Mutations in a nanobody designed against a DUF2190 family protein

The target is a DUF2190 family protein from Comamonadaceae.

Target sequence: MTALNKDRTTPQRAADLVADPLAAGVVIFAGSMYVLDGLGNATPATADAAKPVRAVARKRSVQAEGDEQCDGAIGCFRFDNSEGGTAITRVHIGANAFAIDDQTVANAGTCIAGVILDVDEQGVWVRIGTRVPVEAGLAP

Starting nanobody, numbered sequentially along the chain: QVQLQESGGGLVQPGGSLRLSCAASGSIASMSQLGWYRQPPGKQREWVATIFSGGTIVYADSVKGRFAISRDNAKNTVYLQMNDLKPEDTAVYYCNARRRRAKSWGQGTQVTVSS

Predicted structure:
Amino acid sequence: MTALNKDRTTPQRAADLVADPLAAGVVIFAGSMYVLDGLGNATPATADAAKPVRAVARKRSVQAEGDEQCDGAIGCFRFDNSEGGTAITRVHIGANAFAIDDQTVANAGTCIAGVILDVDEQGVWVRIGTRVPVEAGLAP
Amino acid sequence: QVQLQESGGGLVQPGGSLRLSCAASGSIASMSQLGWYRQPPGKQREWVATIFSGGTIVYADSVKGRFAISRDNAKNTVYLQMNDLKPEDTAVYYCNARRRRAKSWGQGTQVTVSS
């Protein structure tokens, strides 16, 4: 291994845009949260998903119609709140939100959506995706 | 769309137990969450417990350790086992199911804890 002895042209890309191969048979709607399955393929977020939310879909993707990938965005997005004691309130700001479907979050669960930034009567603002890798295997 | 019907309520003495059932007219396996609420006399409806499709269970502080929510997907039924009942547990108990934005409520079953 040798240190550089001349300038390197290092490729770069936008940090907040991703593209992931679609899992077989999935439909992912624009604006929805999605996860990567055990093969690294995009599938809609569900309450029992094993992995954290990967990104928010920027457009509708339908694998059966020939779409090969889901175009995703990492950033801050507003989702629906759950109800009752699982509802996110201001005391949960800074903690993890959990996806309970592809558009709704709660203060507890298995599928981590991201960090709660704010909550109001319209929903919950969540930082989807991470600028720093999340420690693998974390339980909520 | 899913219809819910509670049963199992009744009169019980303090310290007693009851098991509430909530029968669904359709599959509960795909519901993102199932839960129980209650409305005490003269008060607003309050949350009791939730079970998410991923298996996570959350309880209100007032019932934690005394109540247990569970479900039987084969029978499309949600349960609430209530132990060590107190007079303040007196309420109409409602079950609730949610799939995406669609919510369903049962008609309620009365639980009365009285000596």

All structures and binding effects described here are computed predictions, not experimental measurements.

1. G54A, in CDR2, is a much poorer predicted binder than the starting design. G54 only grazes target A47 and D48, and with alanine there the nanobody can no longer be placed reliably on the target. The methyl group may crowd this edge or disturb a turn that glycine makes easily, but there are no new contacts to settle the question.

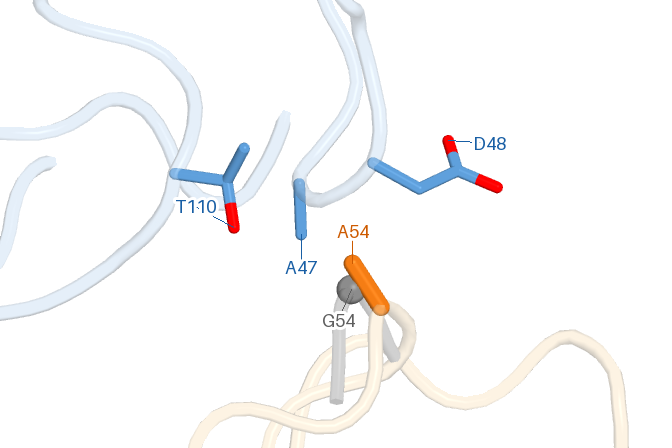
G54A laid onto the earlier design's pose, with the old residue in gray, the new one in orange, and target A47, D48 and T110 in blue. Each close-up shows one of several predicted models, with close polar atoms joined by dashes; the text goes by what most predictions agree on, which may be fewer bonds.

2. T56L, also in CDR2, greatly reduces predicted binding. T56 rests against target G109, whereas the mutant has no dependable binding mode. A glycine presents mostly backbone, and a short, beta-branched threonine may fit against it more easily than a longer leucine.

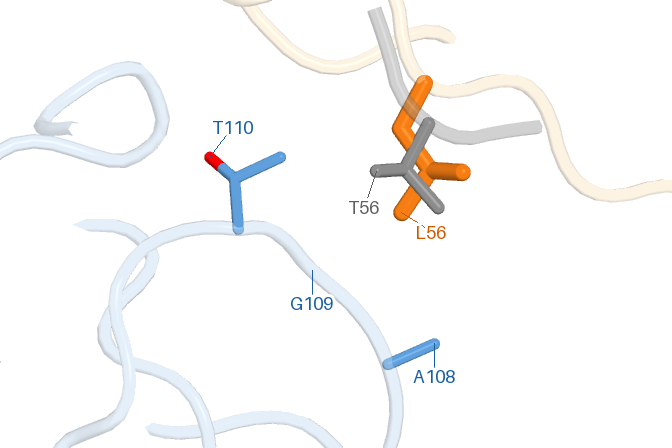
T56L with target A108, G109 and T110.

3. R101G, in CDR3, leaves predicted binding about the same. The arginine's salt bridge to target D80 disappears and the glycine only brushes target Q103, but neighboring binder R100 gains a backbone hydrogen bond to Q103. That bond may offset the loss, or the salt bridge may contribute little. The starting design remains the running best.

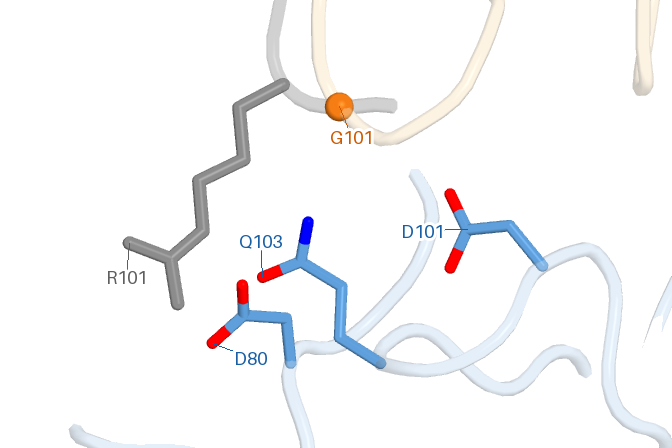
R101G with target D80, D101 and Q103.

4. G54R is strongly disfavored by the calculation. An arginine might in principle pair with target D48, which G54 lightly touches, but no convincing complex emerges. Since alanine fares similarly, the loss of glycine may matter more in this background than the incoming charge.

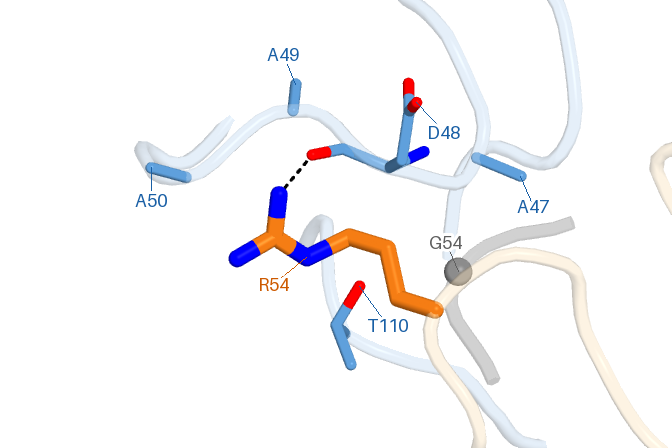
G54R with target A47, D48, A49, A50 and T110.

5. Q33E, in CDR1, is expected to be a much stronger binder. Q33 makes only glancing contact with target S82, E83, T86 and I100, while E33 hydrogen bonds to S82 and lies against I100. Next door, binder S32 gains a hydrogen bond to target D101. Glutamate is nearly the same shape as glutamine, so its carboxylate, a good acceptor for a serine hydroxyl, plausibly helps seat the loop. This mutant becomes the running best.

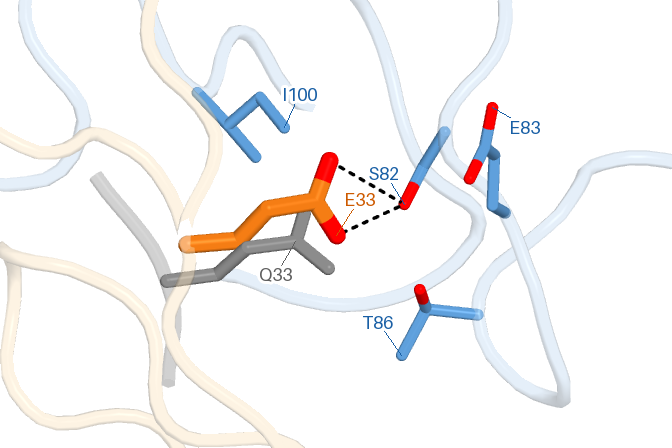
Q33E with target S82, E83, T86 and I100.

6. With S53G in CDR2, predicted binding is reduced relative to the Q33E design. S53 skims target A47, D48 and I100, and glycine keeps only the light touch on A47 and D48. So small a change in contacts explains little, though a further glycine beside binder G54 and G55 may make the loop too flexible.

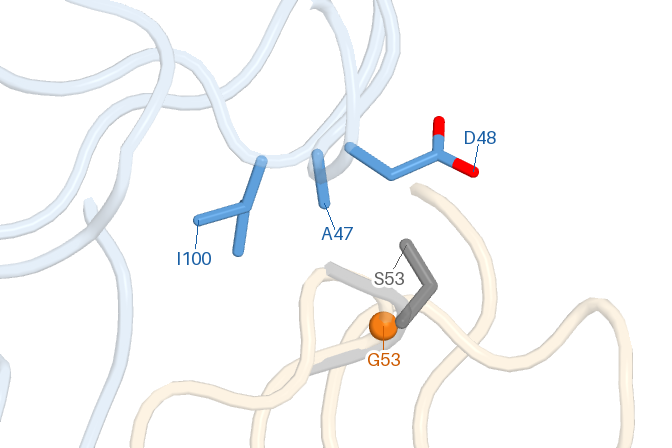
S53G with target A47, D48 and I100.

7. K103R, in CDR3, is a poorer predicted binder. Like the lysine, the arginine lies against target E83 and forms a salt bridge with it. The visible difference is elsewhere, as binder S32 loses its packing against target I100. Accommodating the larger guanidinium group may shift the nanobody a little.

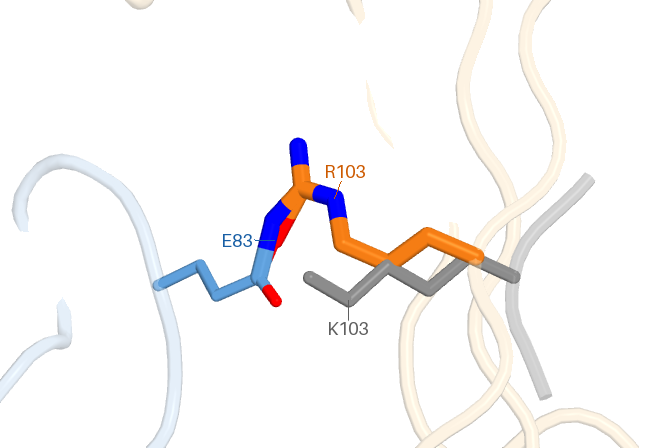
K103R with target E83.

8. The calculation strongly disfavors E33F. Phenylalanine keeps the contact with target I100 but cannot make the glutamate's hydrogen bond to target S82. That loss need not be the whole cause, since a rigid ring may simply be too bulky beside this target loop. The running best keeps E33.

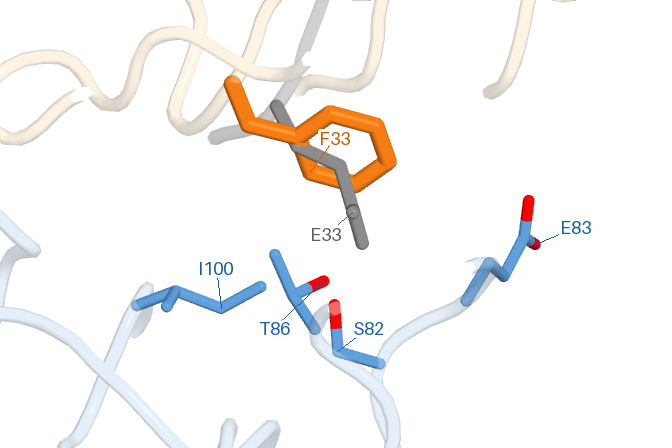
E33F with target S82, E83, T86 and I100.

9. F52L, in CDR2, leaves predicted binding essentially unchanged. F52 covers a largely nonpolar patch formed by target T86, I100, A106 and A108. Leucine retains only T86 and I100, and binder E33 also loses its hydrogen bond to target S82. Hydrophobic contact with T86 and I100 may be the main requirement here, and the S82 bond appears dispensable. The mutation is not carried forward.

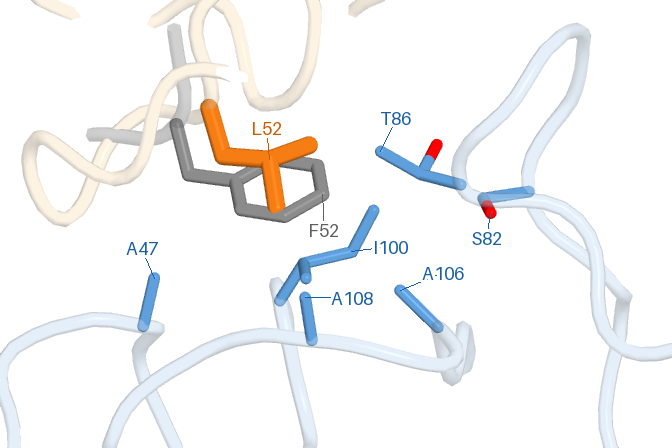
F52L with target A47, S82, T86, I100, A106 and A108.

10. G54N is neither favored nor disfavored by the calculation. Where glycine hardly reaches the target, asparagine settles against A47 and D48, hydrogen bonds to the A47 backbone and to T110, and uses its own backbone to bond to D48. The cost of stripping water from these polar groups, or of adjusting the turn, may cancel the gain. The running best keeps G54.

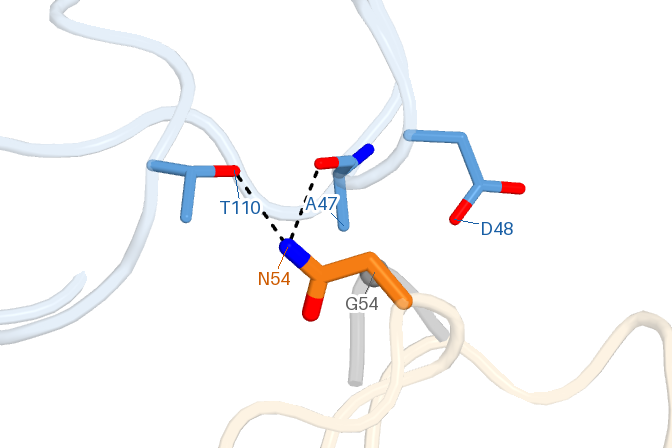
G54N with target A47, D48 and T110.

11. R100G, in CDR3, improves predicted binding. R100 makes a backbone hydrogen bond to target D101, forms a salt bridge with target D102 and leans on target Q103. Glycine has only faint contact with target D101, Q103 and T104, and binder S32 loses its packing against target I100. These losses do not explain the improvement, although glycine may let CDR3 adopt a less strained shape. The running best now carries Q33E+R100G.

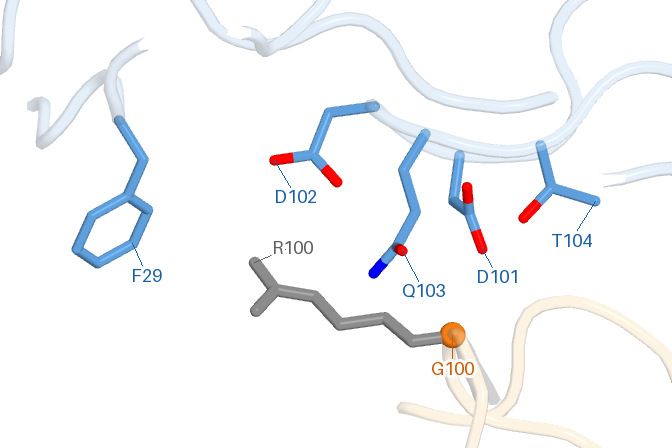
R100G with target F29, D101, D102, Q103 and T104.

12. F52Y is expected to be a much weaker binder than this new running best. F52 sits on target T86, I100 and A106, and with tyrosine the model finds no trustworthy arrangement of the complex. The only addition is a hydroxyl, which may lack either room or a hydrogen-bonding partner on a patch that accepts the smaller, nonpolar leucine.

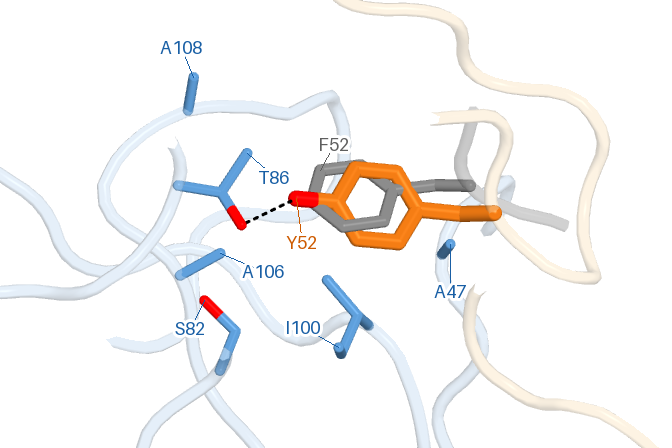
F52Y with target A47, S82, T86, I100, A106 and A108.

13. Predicted binding falls sharply with G100L. Leucine presses against target Q103, where glycine only skirts target D101, Q103 and T104, so the closer contact does not translate into a better design. With glycine preferred over both arginine and leucine, this position seems to benefit from small size or backbone freedom.

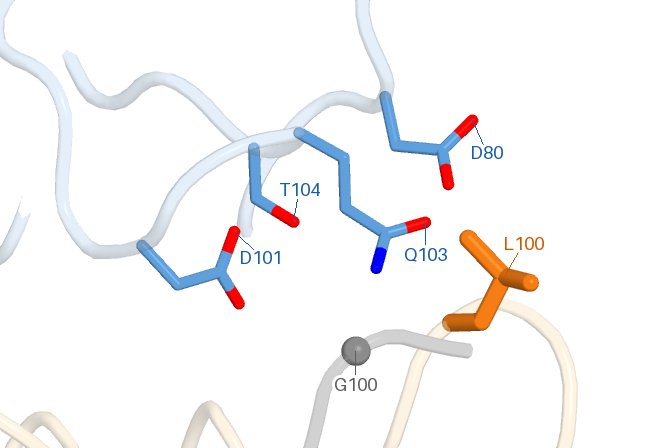
G100L with target D80, D101, Q103 and T104.

14. S53E is disfavored by the calculation. Serine and glutamate both make only marginal contact with target A47 and I100, so the contacts offer no explanation. One possibility is that an added negative charge is unwelcome near target D48. S53 stays.

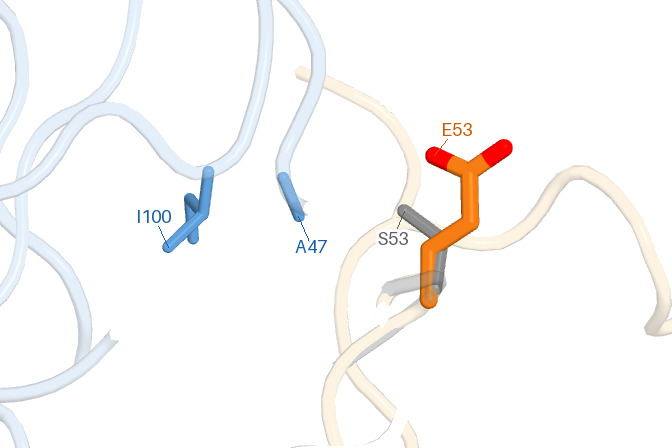
S53E with target A47 and I100.

15. E33L is a better predicted binder. It gives up the hydrogen bond to target S82 and the contact with target I100, and the leucine lies against target E83 instead. Binder S32 regains its packing against I100, and E83 changes partners, losing its contact and salt bridge with binder K103 and gaining a hydrogen bond from binder N96. Leucine may help by removing a negative charge near E83 while filling the space without the bulk of phenylalanine. The running best is now Q33L+R100G relative to the start.

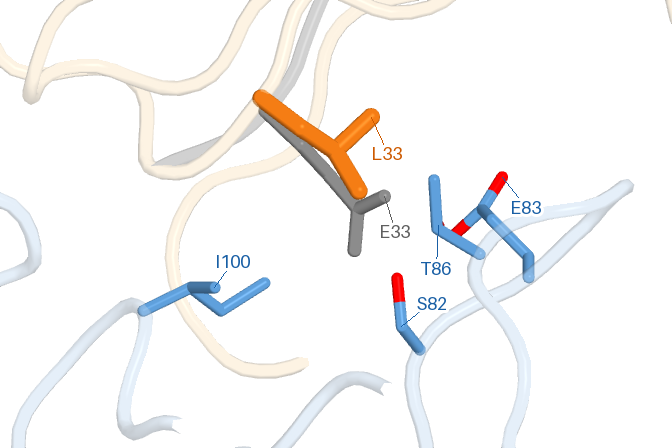
E33L with target S82, E83, T86 and I100.

16. G54N, now on the Q33L+R100G background, greatly reduces predicted binding. G54 still just touches target A47 and D48, but the asparagine mutant cannot be positioned with any confidence. The same mutation is neutral in mutant 10, where the binder has E33 and R100. Tolerance at position 54 therefore seems to depend on the other loops, though the contacts do not show how.

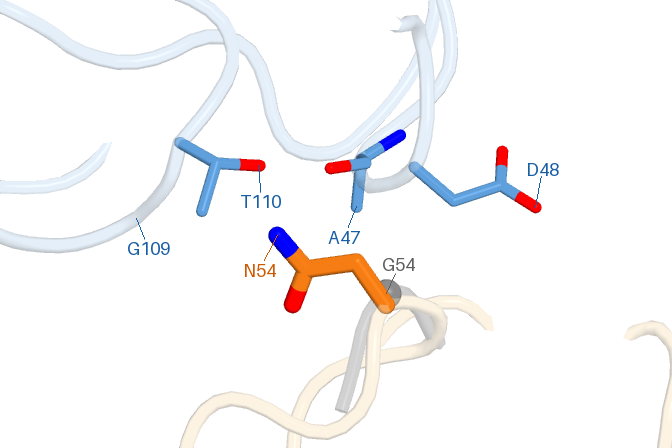
G54N laid onto the earlier design's pose, with target A47, D48, G109 and T110.

17. F52I makes no appreciable difference to predicted binding. Isoleucine keeps the contacts with target T86 and I100 and exchanges A106 for A108. Binder L33 now reaches target I100, and binder K103 recovers its contact and salt bridge with target E83. In return, binder S32 loses its packing and hydrogen bond with target D101, and binder N96 loses its bond to E83. The gains and losses appear to balance, and F52 is retained.

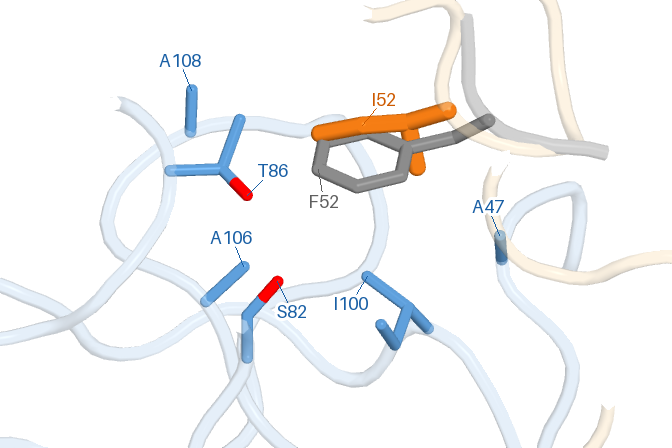
F52I with target A47, S82, T86, I100, A106 and A108.

The best design overall is Q33L+R100G. Its interface is modelled with confidence, and it is expected to be a much stronger binder than the starting nanobody.

Final sequence: QVQLQESGGGLVQPGGSLRLSCAASGSIASMSLLGWYRQPPGKQREWVATIFSGGTIVYADSVKGRFAISRDNAKNTVYLQMNDLKPEDTAVYYCNARRGRAKSWGQGTQVTVSS

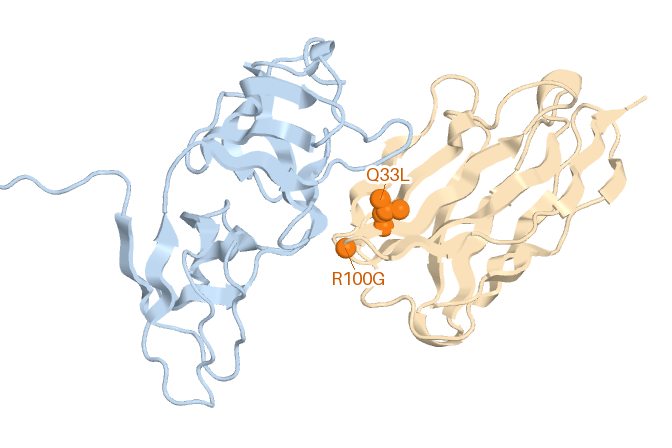
The whole final complex, with the target in pale blue, the binder in pale orange and the Q33L and R100G mutations as orange spheres.

The predictions favor a binder that grips the target loop from N81 to T86 and covers the neighboring surface around target I100. Nanobody framework residues Y37 and W47 lay aromatic rings against the loop's glycines, with Y37 also hydrogen bonding to the backbone of target G84, while the compact binder residues T50 and V58 meet target T86. Target E83 receives nonpolar contact from binder L33, a hydrogen bond from N96 and a salt bridge from R98, which also bonds to the backbone of target N81. Binder S32 and the G100 backbone hydrogen bond to target D101. Of these binder positions, only 33 and 100 are probed by mutation, so the roles of the others rest on the modelled structure.

The favored side chain at binder position 33 is leucine, with glutamate also well ahead of glutamine and phenylalanine. Position 52 needs a nonpolar side chain over target T86 and I100, and phenylalanine, leucine and isoleucine serve about equally. Small residues do best at the other CDR2 positions tried, namely S53, G54 and T56, and at position 100 in CDR3. Lysine is preferred to arginine at 103, while the salt bridge from binder R101 to target D80 appears optional, at least in the starting background.

The predictions argue against phenylalanine at 33, tyrosine at 52, glycine or glutamate at 53, leucine at 56 and large side chains at 100. They also argue against replacing G54, which is at best neutral even when the new side chain adds hydrogen bonds to the target.